Substitutions in a nanobody against an MqsR family toxin

The target is a type II toxin-antitoxin system MqsR family toxin from a Hydrogenedentes bacterium.

Target sequence: MEKRRAHYDLARAKHLIRQGAFRVTTVALSCARRDFAITDARRIAEIVLTLSSTQLHKSMTTIADPRVWQDVYHGNVYGIDAYIKIQIANETTVIISFKELEHD

Starting nanobody, numbered sequentially along the chain: QVQLVESGGGLVQVGGSLRLSCVVSGSIGKDYILGWYRQAPGKRREMVADIGDSGFAIYAGSVKGRFTISRDNAKKTSYLQMNNVKPEDTGVYYCRLLDGRTYWGQGTQVTVSS

Backbone model:
């Protein structure tokens, strides 16, 4: 399922990051290294802090569990358009995807 | 509109020191990342250092231990302290701001001479 509005409040997601309550998935770390030469999870979280709500692209449910929503932002990292996907789970901001935006 | 103005570039002797400044003007958010990039003649622009709002800094391997990035959030300014400079540090140094979007300064020349 998809919707054109955020499922999670971005201000709350950022607040959790500032409190240290964040996690970057292994896939997001690998893609960040591949696409942006970023190897540090703290820097990835700090880039999420730079996002604004107007950069929201969509929210979508996972294939594995249609009750779980993830918010997709289109950011700009070092001049490159970026696909950044986050969720809030267990009072923790989880950065699910962090990769170059594919232009189809 | 957001503008970035670099200053402090110039001629410096090998082994010497130089301090670059970048002042941000215009309307920006609270959480932004400031950085310094450089471009040597005939080469691609490369990252030198950047620093997040919390003060966490990342450096290129070629400058670790010699360069220090810092920021003064009240003045919206980033600084690059360049110590023990080498000929390979010669180039145009660009300030960069990431605030959901990427902004660049016009650059300041650093020339390392023997």
């Amino acid at each position: 399922m998809e919707k054109r509005r955020a499922h999670y409040d971005l201000a709350r997601a950022k607040h959790l990051i500032r409190q240290g309550a964040f996690r970057v998935t292994t896939v997001a770390l690998s893609c960040a290294r591949r696409d942006f030469a970023i190897t540090d999870a703290r820097r990835i979280a700090e880039i999420v802090l730079t996002l604004s709500s107007t950069q929201l692209h969509k929210s979508m449910t996972t294939i594995a569990d249609p009750r779980v929503w993830q918010d997709v932002y289109h950011g700009n990292v070092y001049g490159i358009d970026a696909y950044i996907k986050i969720q809030i789970a267990n009072e923790t901001t989880v950065i699910i995807s962090f990769k170059e935006l594919e232009h189809d | 509109q957001v503008q970035l103005v670099e200053s402090g570039g110039g001629l410096v002797q090998v082994g010497g020191s130089l301090r670059l400044s970048c002042v941000v003007s215009g309307s920006i958010g609270k959480d932004y990342i400031l950085g310094w990039y450089r471009q040597a003649p005939g080469k691609r622009r490369e990252m030198v250092a950047d620093i997040g709002d919390s003060g966490f800094a990342i450096y290129a391997g070629s400058v670790k231990g010699r360069f220090t990035i810092s920021r003064d959030n009240a003045k919206k300014t980033s600084y690059l302290q360049m110590n023990n400079v080498k000929p390979e540090d010669t180039g145009v140094y660009y300030c960069r701001l990431l605030d959901g979007r990427t902004y660049w300064g016009q650059g300041t020349q650093v020339t390392v001479s023997s």

All structures and binding effects described here come from computation, not from measurement.

The first mutant, I33N/I51L, has weaker predicted binding than the starting nanobody, which serves as the initial reference. In the reference, I33 of CDR1 lies against R43, E46, I47 and T50 on a target helix, while I51 of CDR2 only grazes the target's R43. The mutant cannot be placed reliably on the target. A polar asparagine is probably a poor replacement for a well-packed isoleucine, but the two substitutions cannot be judged separately.

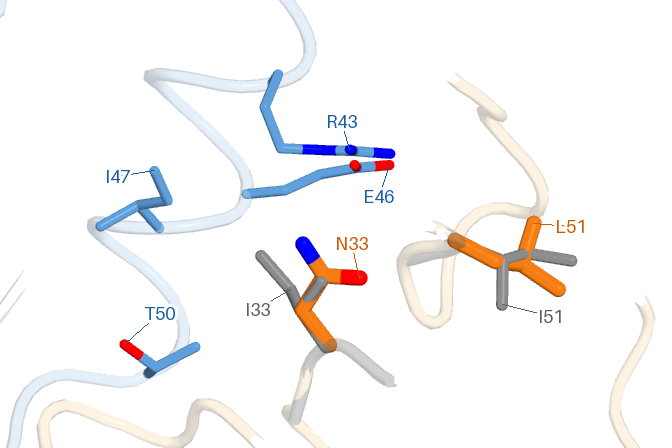
I33N/I51L laid onto the reference pose beside target R43, E46, I47 and T50, with old side chains in gray, new ones in orange and target residues in blue. Dashes in these pictures mark polar contacts in a single prediction; the text follows the consensus of the predictions, so the two can differ.

With G52R, in CDR2, the modelled interface deteriorates. The glycine sits just within reach of the target's R43 and E46, and no dependable pose emerges for the mutant. Arginine could in principle pair with E46, but there may be too little room for it, and it would bring a positive charge close to R43.

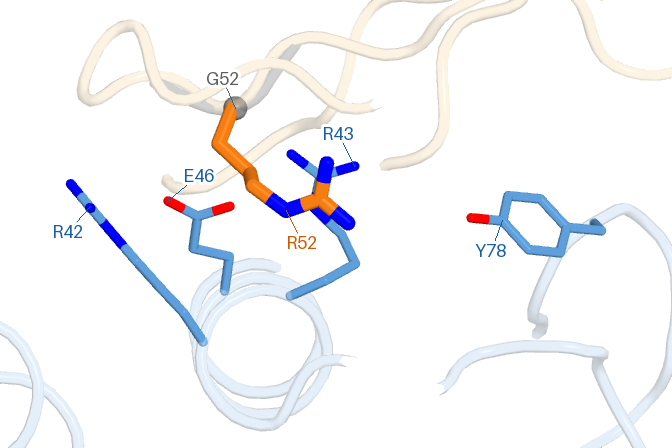
G52R laid onto the reference pose, with target R42, R43, E46 and Y78.

G100A, in CDR3, lowers predicted affinity. G100 binds through its main chain, forming hydrogen bonds to the backbone of the target's T50 and the side chains of T50 and Q55. The mutant's position on the target is uncertain. Glycine allows close approaches and backbone angles that other residues resist, so even a methyl group may disturb this arrangement.

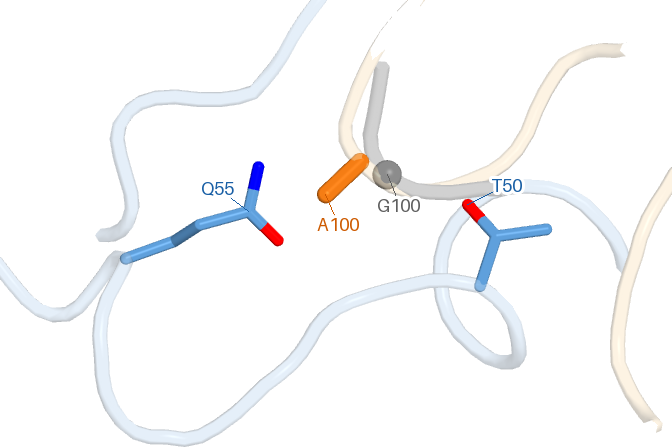
G100A laid onto the reference pose, with target T50 and Q55.

Predicted binding is essentially unchanged by D99T. Both aspartate and threonine at this CDR3 position merely brush the target's T50, so little is at stake. The nanobody's K30 now lies near the like-charged R18 of the target, at no evident net cost. D99 is retained.

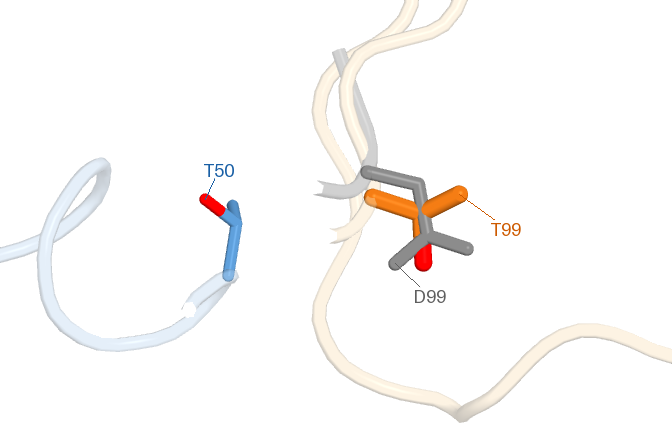
D99T, shown with target T50.

D31E, in CDR1, improves the modelled interface. Like aspartate, the longer glutamate forms a salt bridge with the target's R18 and rests against L49. The one addition is far away, a hydrogen bond from the nanobody's T102 to the backbone of target N76, so the local contacts do not explain the gain. This mutant becomes the reference.

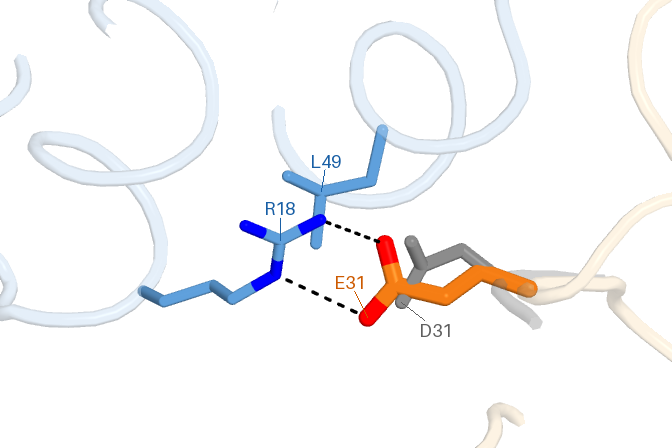
D31E, shown with target R18 and L49.

Predicted binding is stronger with F56Y. The CDR2 phenylalanine lies across the target's D40, R42 and E46, and its backbone forms a hydrogen bond to R43. Tyrosine preserves all of this and adds a hydrogen bond to D40. The likely advantage is a polar partner for the carboxylate at no expense to ring packing. Y56 joins E31 in the reference.

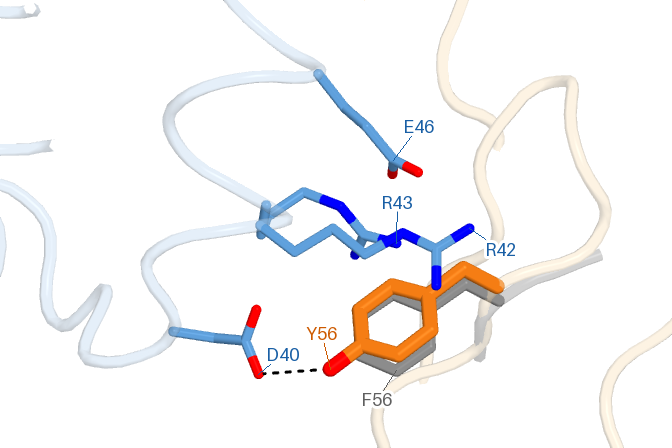
F56Y, shown with target D40, R42, R43 and E46.

The substitution R96D, in CDR3, gives higher predicted affinity. Arginine leans on the target's Y78, whereas the short aspartate hardly reaches it. The nanobody's L98, however, gains contact with V77 and Y78. Removing the long, charged arginine may let that leucine settle into the hydrophobic patch, which would explain a gain despite less direct contact at position 96. D96 is carried forward.

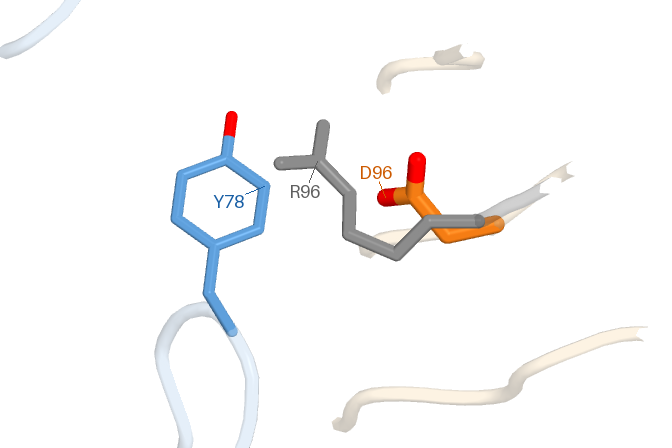
R96D, shown with target Y78.

In the double mutant E31D/D96L, predicted binding is greatly improved. The restored D31 keeps the salt bridge to the target's R18 and touches L49, a contact that E31 no longer makes in the reference. L96 fits against the target's Y78, offering the ring a nonpolar neighbor in place of a carboxylate. That is a plausible source of the gain, although the shares of the two substitutions are not separated. The new reference carries D31, Y56 and L96.

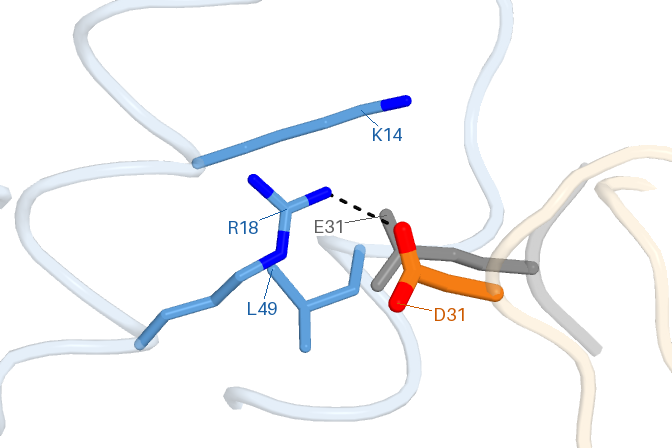
The E31D substitution, shown with target K14, R18 and L49.

I33F/L98S makes predicted binding much weaker. In the reference, I33 covers the target's E46, I47 and T50, and L98 covers I47, V77 and Y78, so the two meet around I47. The mutant has no well-defined binding mode. Phenylalanine may crowd the helix while serine leaves hydrophobic surface uncovered, and either or both could be responsible.

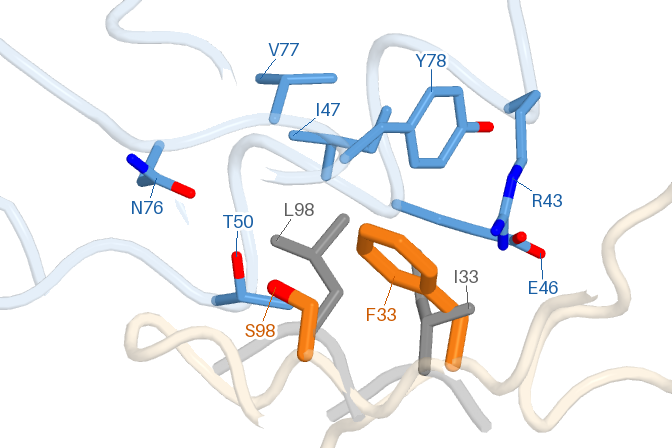
I33F/L98S, shown with target R43, E46, I47, T50, N76, V77 and Y78.

For D31E/Y56H, predicted affinity stays about the same. E31 reproduces the contacts of D31 with the target's R18 and L49. Histidine keeps the hydrogen bonds to D40 and R43 and still lies against R42 and E46, though the smaller ring loses its packing with D40. Both substitutions look conservative, but small opposing effects could be cancelling. The reference stands.

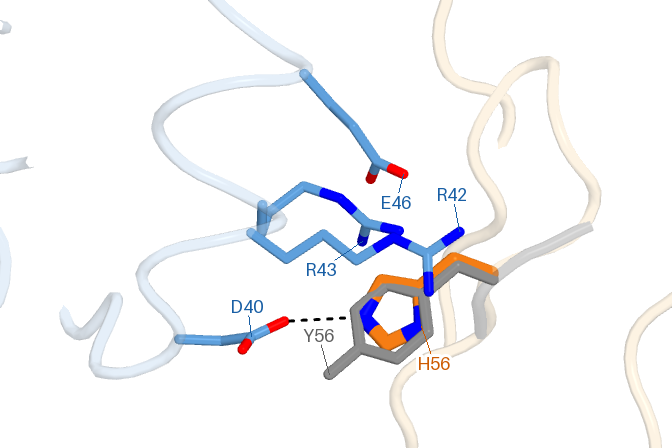
The Y56H substitution, shown with target D40, R42, R43 and E46.

Y56W reduces predicted binding. Tryptophan also forms the hydrogen bonds to the target's D40 and R43, but its packing shrinks to R42, with that against D40 and E46 lost. A hydrogen bond to D40 is thus not enough, and a single ring seems to fit this surface better than the bulky indole.

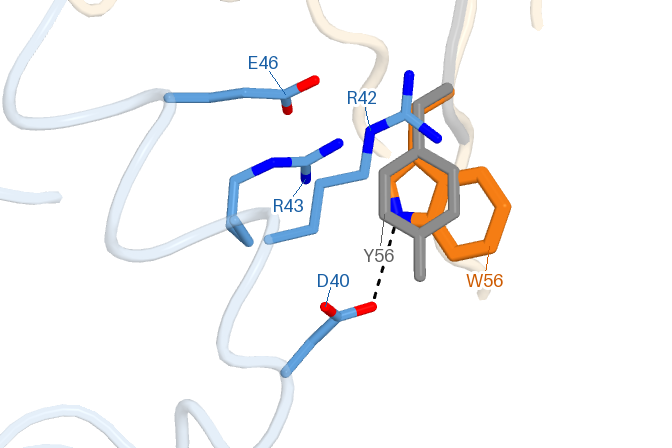
Y56W, shown with target D40, R42, R43 and E46.

The modelled interface deteriorates sharply with G100Q/R101L. In the current reference, G100 also pairs with the backbone of the target's N76. Glutamine loses that hydrogen bond and the one to the T50 side chain, while gaining contact with target S52. L101 rests against N76, which arginine only skimmed. Nearby, the nanobody's L98 leaves target V77, and T102 changes its hydrogen bonding to N76. The new side-chain contacts apparently cannot make up for a disturbed CDR3, though neither substitution is isolated here.

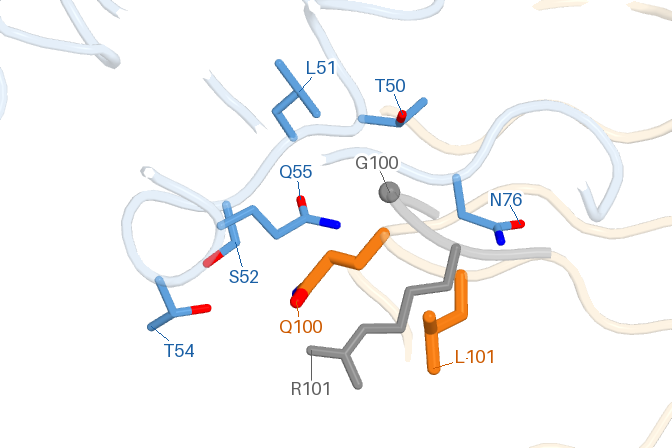
G100Q/R101L, shown with target T50, L51, S52, T54, Q55 and N76.

Predicted affinity is far lower for L98Y. Tyrosine keeps the leucine's contacts with the target's I47, V77 and Y78, extends to T50 and N76, and forms a hydrogen bond to the N76 backbone. Meanwhile the nanobody's I33 loses its hold on E46, I47 and T50. The larger ring appears to gain its own contacts by pushing CDR1 off the helix.

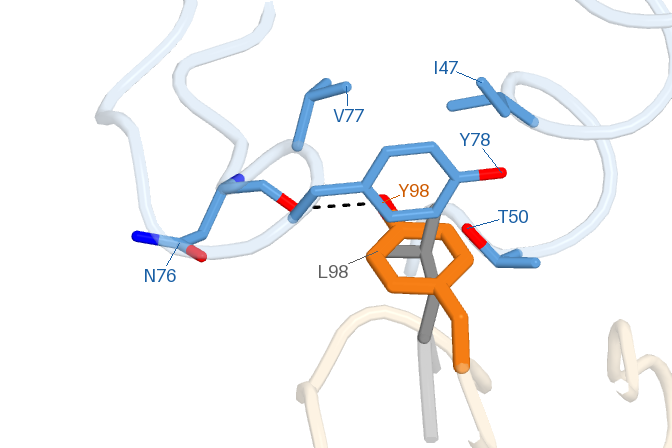
L98Y, shown with target I47, T50, N76, V77 and Y78.

G52N/G100A greatly reduces predicted binding. N52 touches the target's E46 and forms a hydrogen bond to it, but the nanobody's I33 loses contact with E46, and its S54 loses hydrogen bonds to R42 and E46. A100, like Q100, gives up the bonds to the target's N76 backbone and T50 side chain. New contacts from L98 to T50 and from the T102 backbone to N76 do not compensate. Alanine alone was already unfavorable in an earlier reference, so the cost of asparagine remains uncertain.

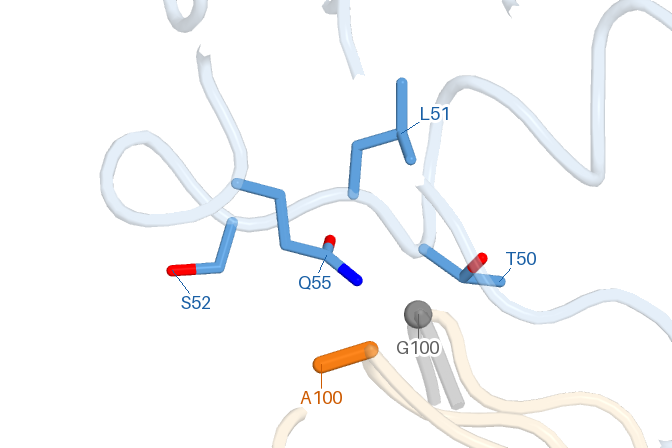
The G100A substitution, shown with target T50, L51, S52 and Q55.

With L98F, predicted binding is much weaker. Phenylalanine spreads over the target's I47, T50, N76, V77 and Y78, just as tyrosine does, and the nanobody's I33 again parts from E46, I47 and T50. Because this ring has no hydroxyl, the shared result points to aromatic bulk as the problem.

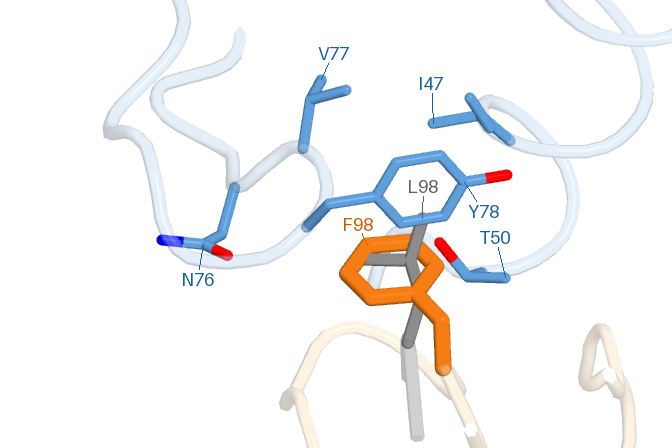
L98F, shown with target I47, T50, N76, V77 and Y78.

The mutant G100S has lower predicted affinity. Serine retains the main-chain hydrogen bonds to the target's T50 backbone and Q55, but loses the same two bonds as alanine and glutamine. The nanobody's L98 trades target V77 for T50, and the T102 backbone gains a bond to N76. Three different side chains giving the same losses suggest that the full network requires glycine.

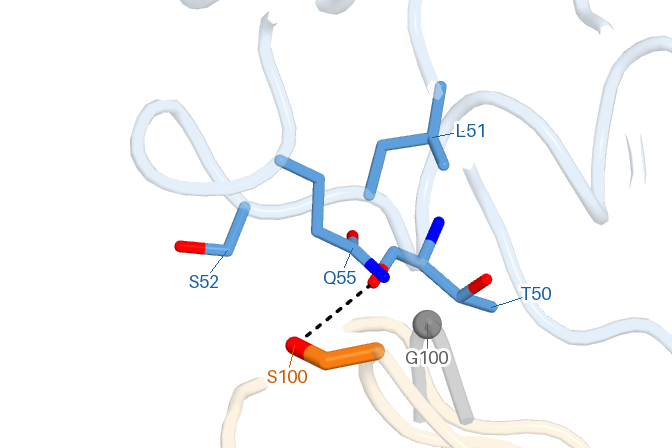
G100S, shown with target T50, L51, S52 and Q55.

S54R, in CDR2, leaves predicted binding about where it was. Serine forms hydrogen bonds to the target's R42 and E46, whereas the long arginine reaches the backbone of R18. The exchange seems roughly even, and S54 stays in the reference.

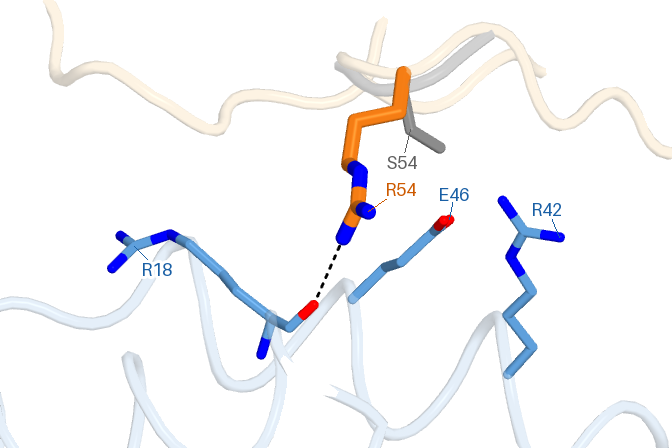
S54R, shown with target R18, R42 and E46.

The best design overall is the reference reached with E31D/D96L. It differs from the starting nanobody only by F56Y/R96L, has a confidently modelled interface, and has much stronger predicted binding.

Final sequence: QVQLVESGGGLVQVGGSLRLSCVVSGSIGKDYILGWYRQAPGKRREMVADIGDSGYAIYAGSVKGRFTISRDNAKKTSYLQMNNVKPEDTGVYYCLLLDGRTYWGQGTQVTVSS

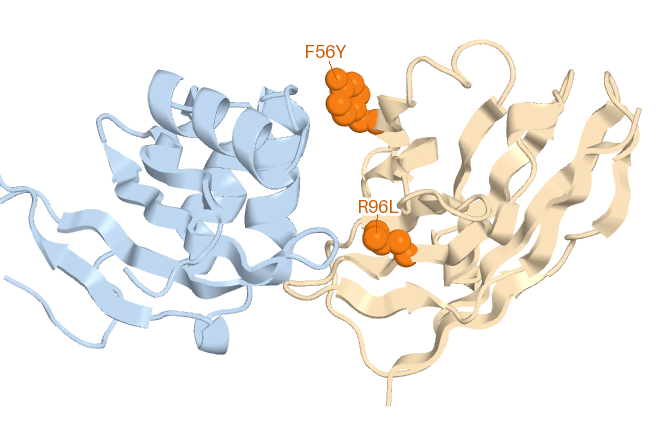
The whole final complex, with the target in pale blue, the nanobody in pale orange and the side chains that differ from the start as orange spheres.

The predictions favor a binder that covers the target's I47, V77 and Y78 with medium-sized aliphatic side chains. Isoleucine at nanobody position 33 lies on the helix, leucine at 98 spans I47, V77 and Y78, and leucine at 96 joins framework Y37 against Y78. Position 100 is best kept as glycine, whose backbone bonds to the target's T50, Q55 and N76, with the nanobody's T102 adding hydrogen bonds to N76, Y78 and G79.

Around this center, the favored residues match the target's charges. An acidic residue at position 31, either aspartate or glutamate, pairs with target R18. Tyrosine at 56 combines ring packing with a hydrogen bond to target D40, and histidine appears tolerable. The nanobody's D50 forms a salt bridge to target R43 and a hydrogen bond to Y78, and its I58 rests against D40 and R43, although neither position was varied. Positions 54 and 99 accept the substitutions tried.

The predictions argue against aromatic rings at 98, tryptophan at 56, arginine at 96 and replacement of the glycines at 52 and 100. Substitutions at 33 also fare poorly, though they were tested only in pairs. On this target, extra contacts from a larger side chain tend not to pay when they displace I33 or disturb the backbone hydrogen bonds of CDR3.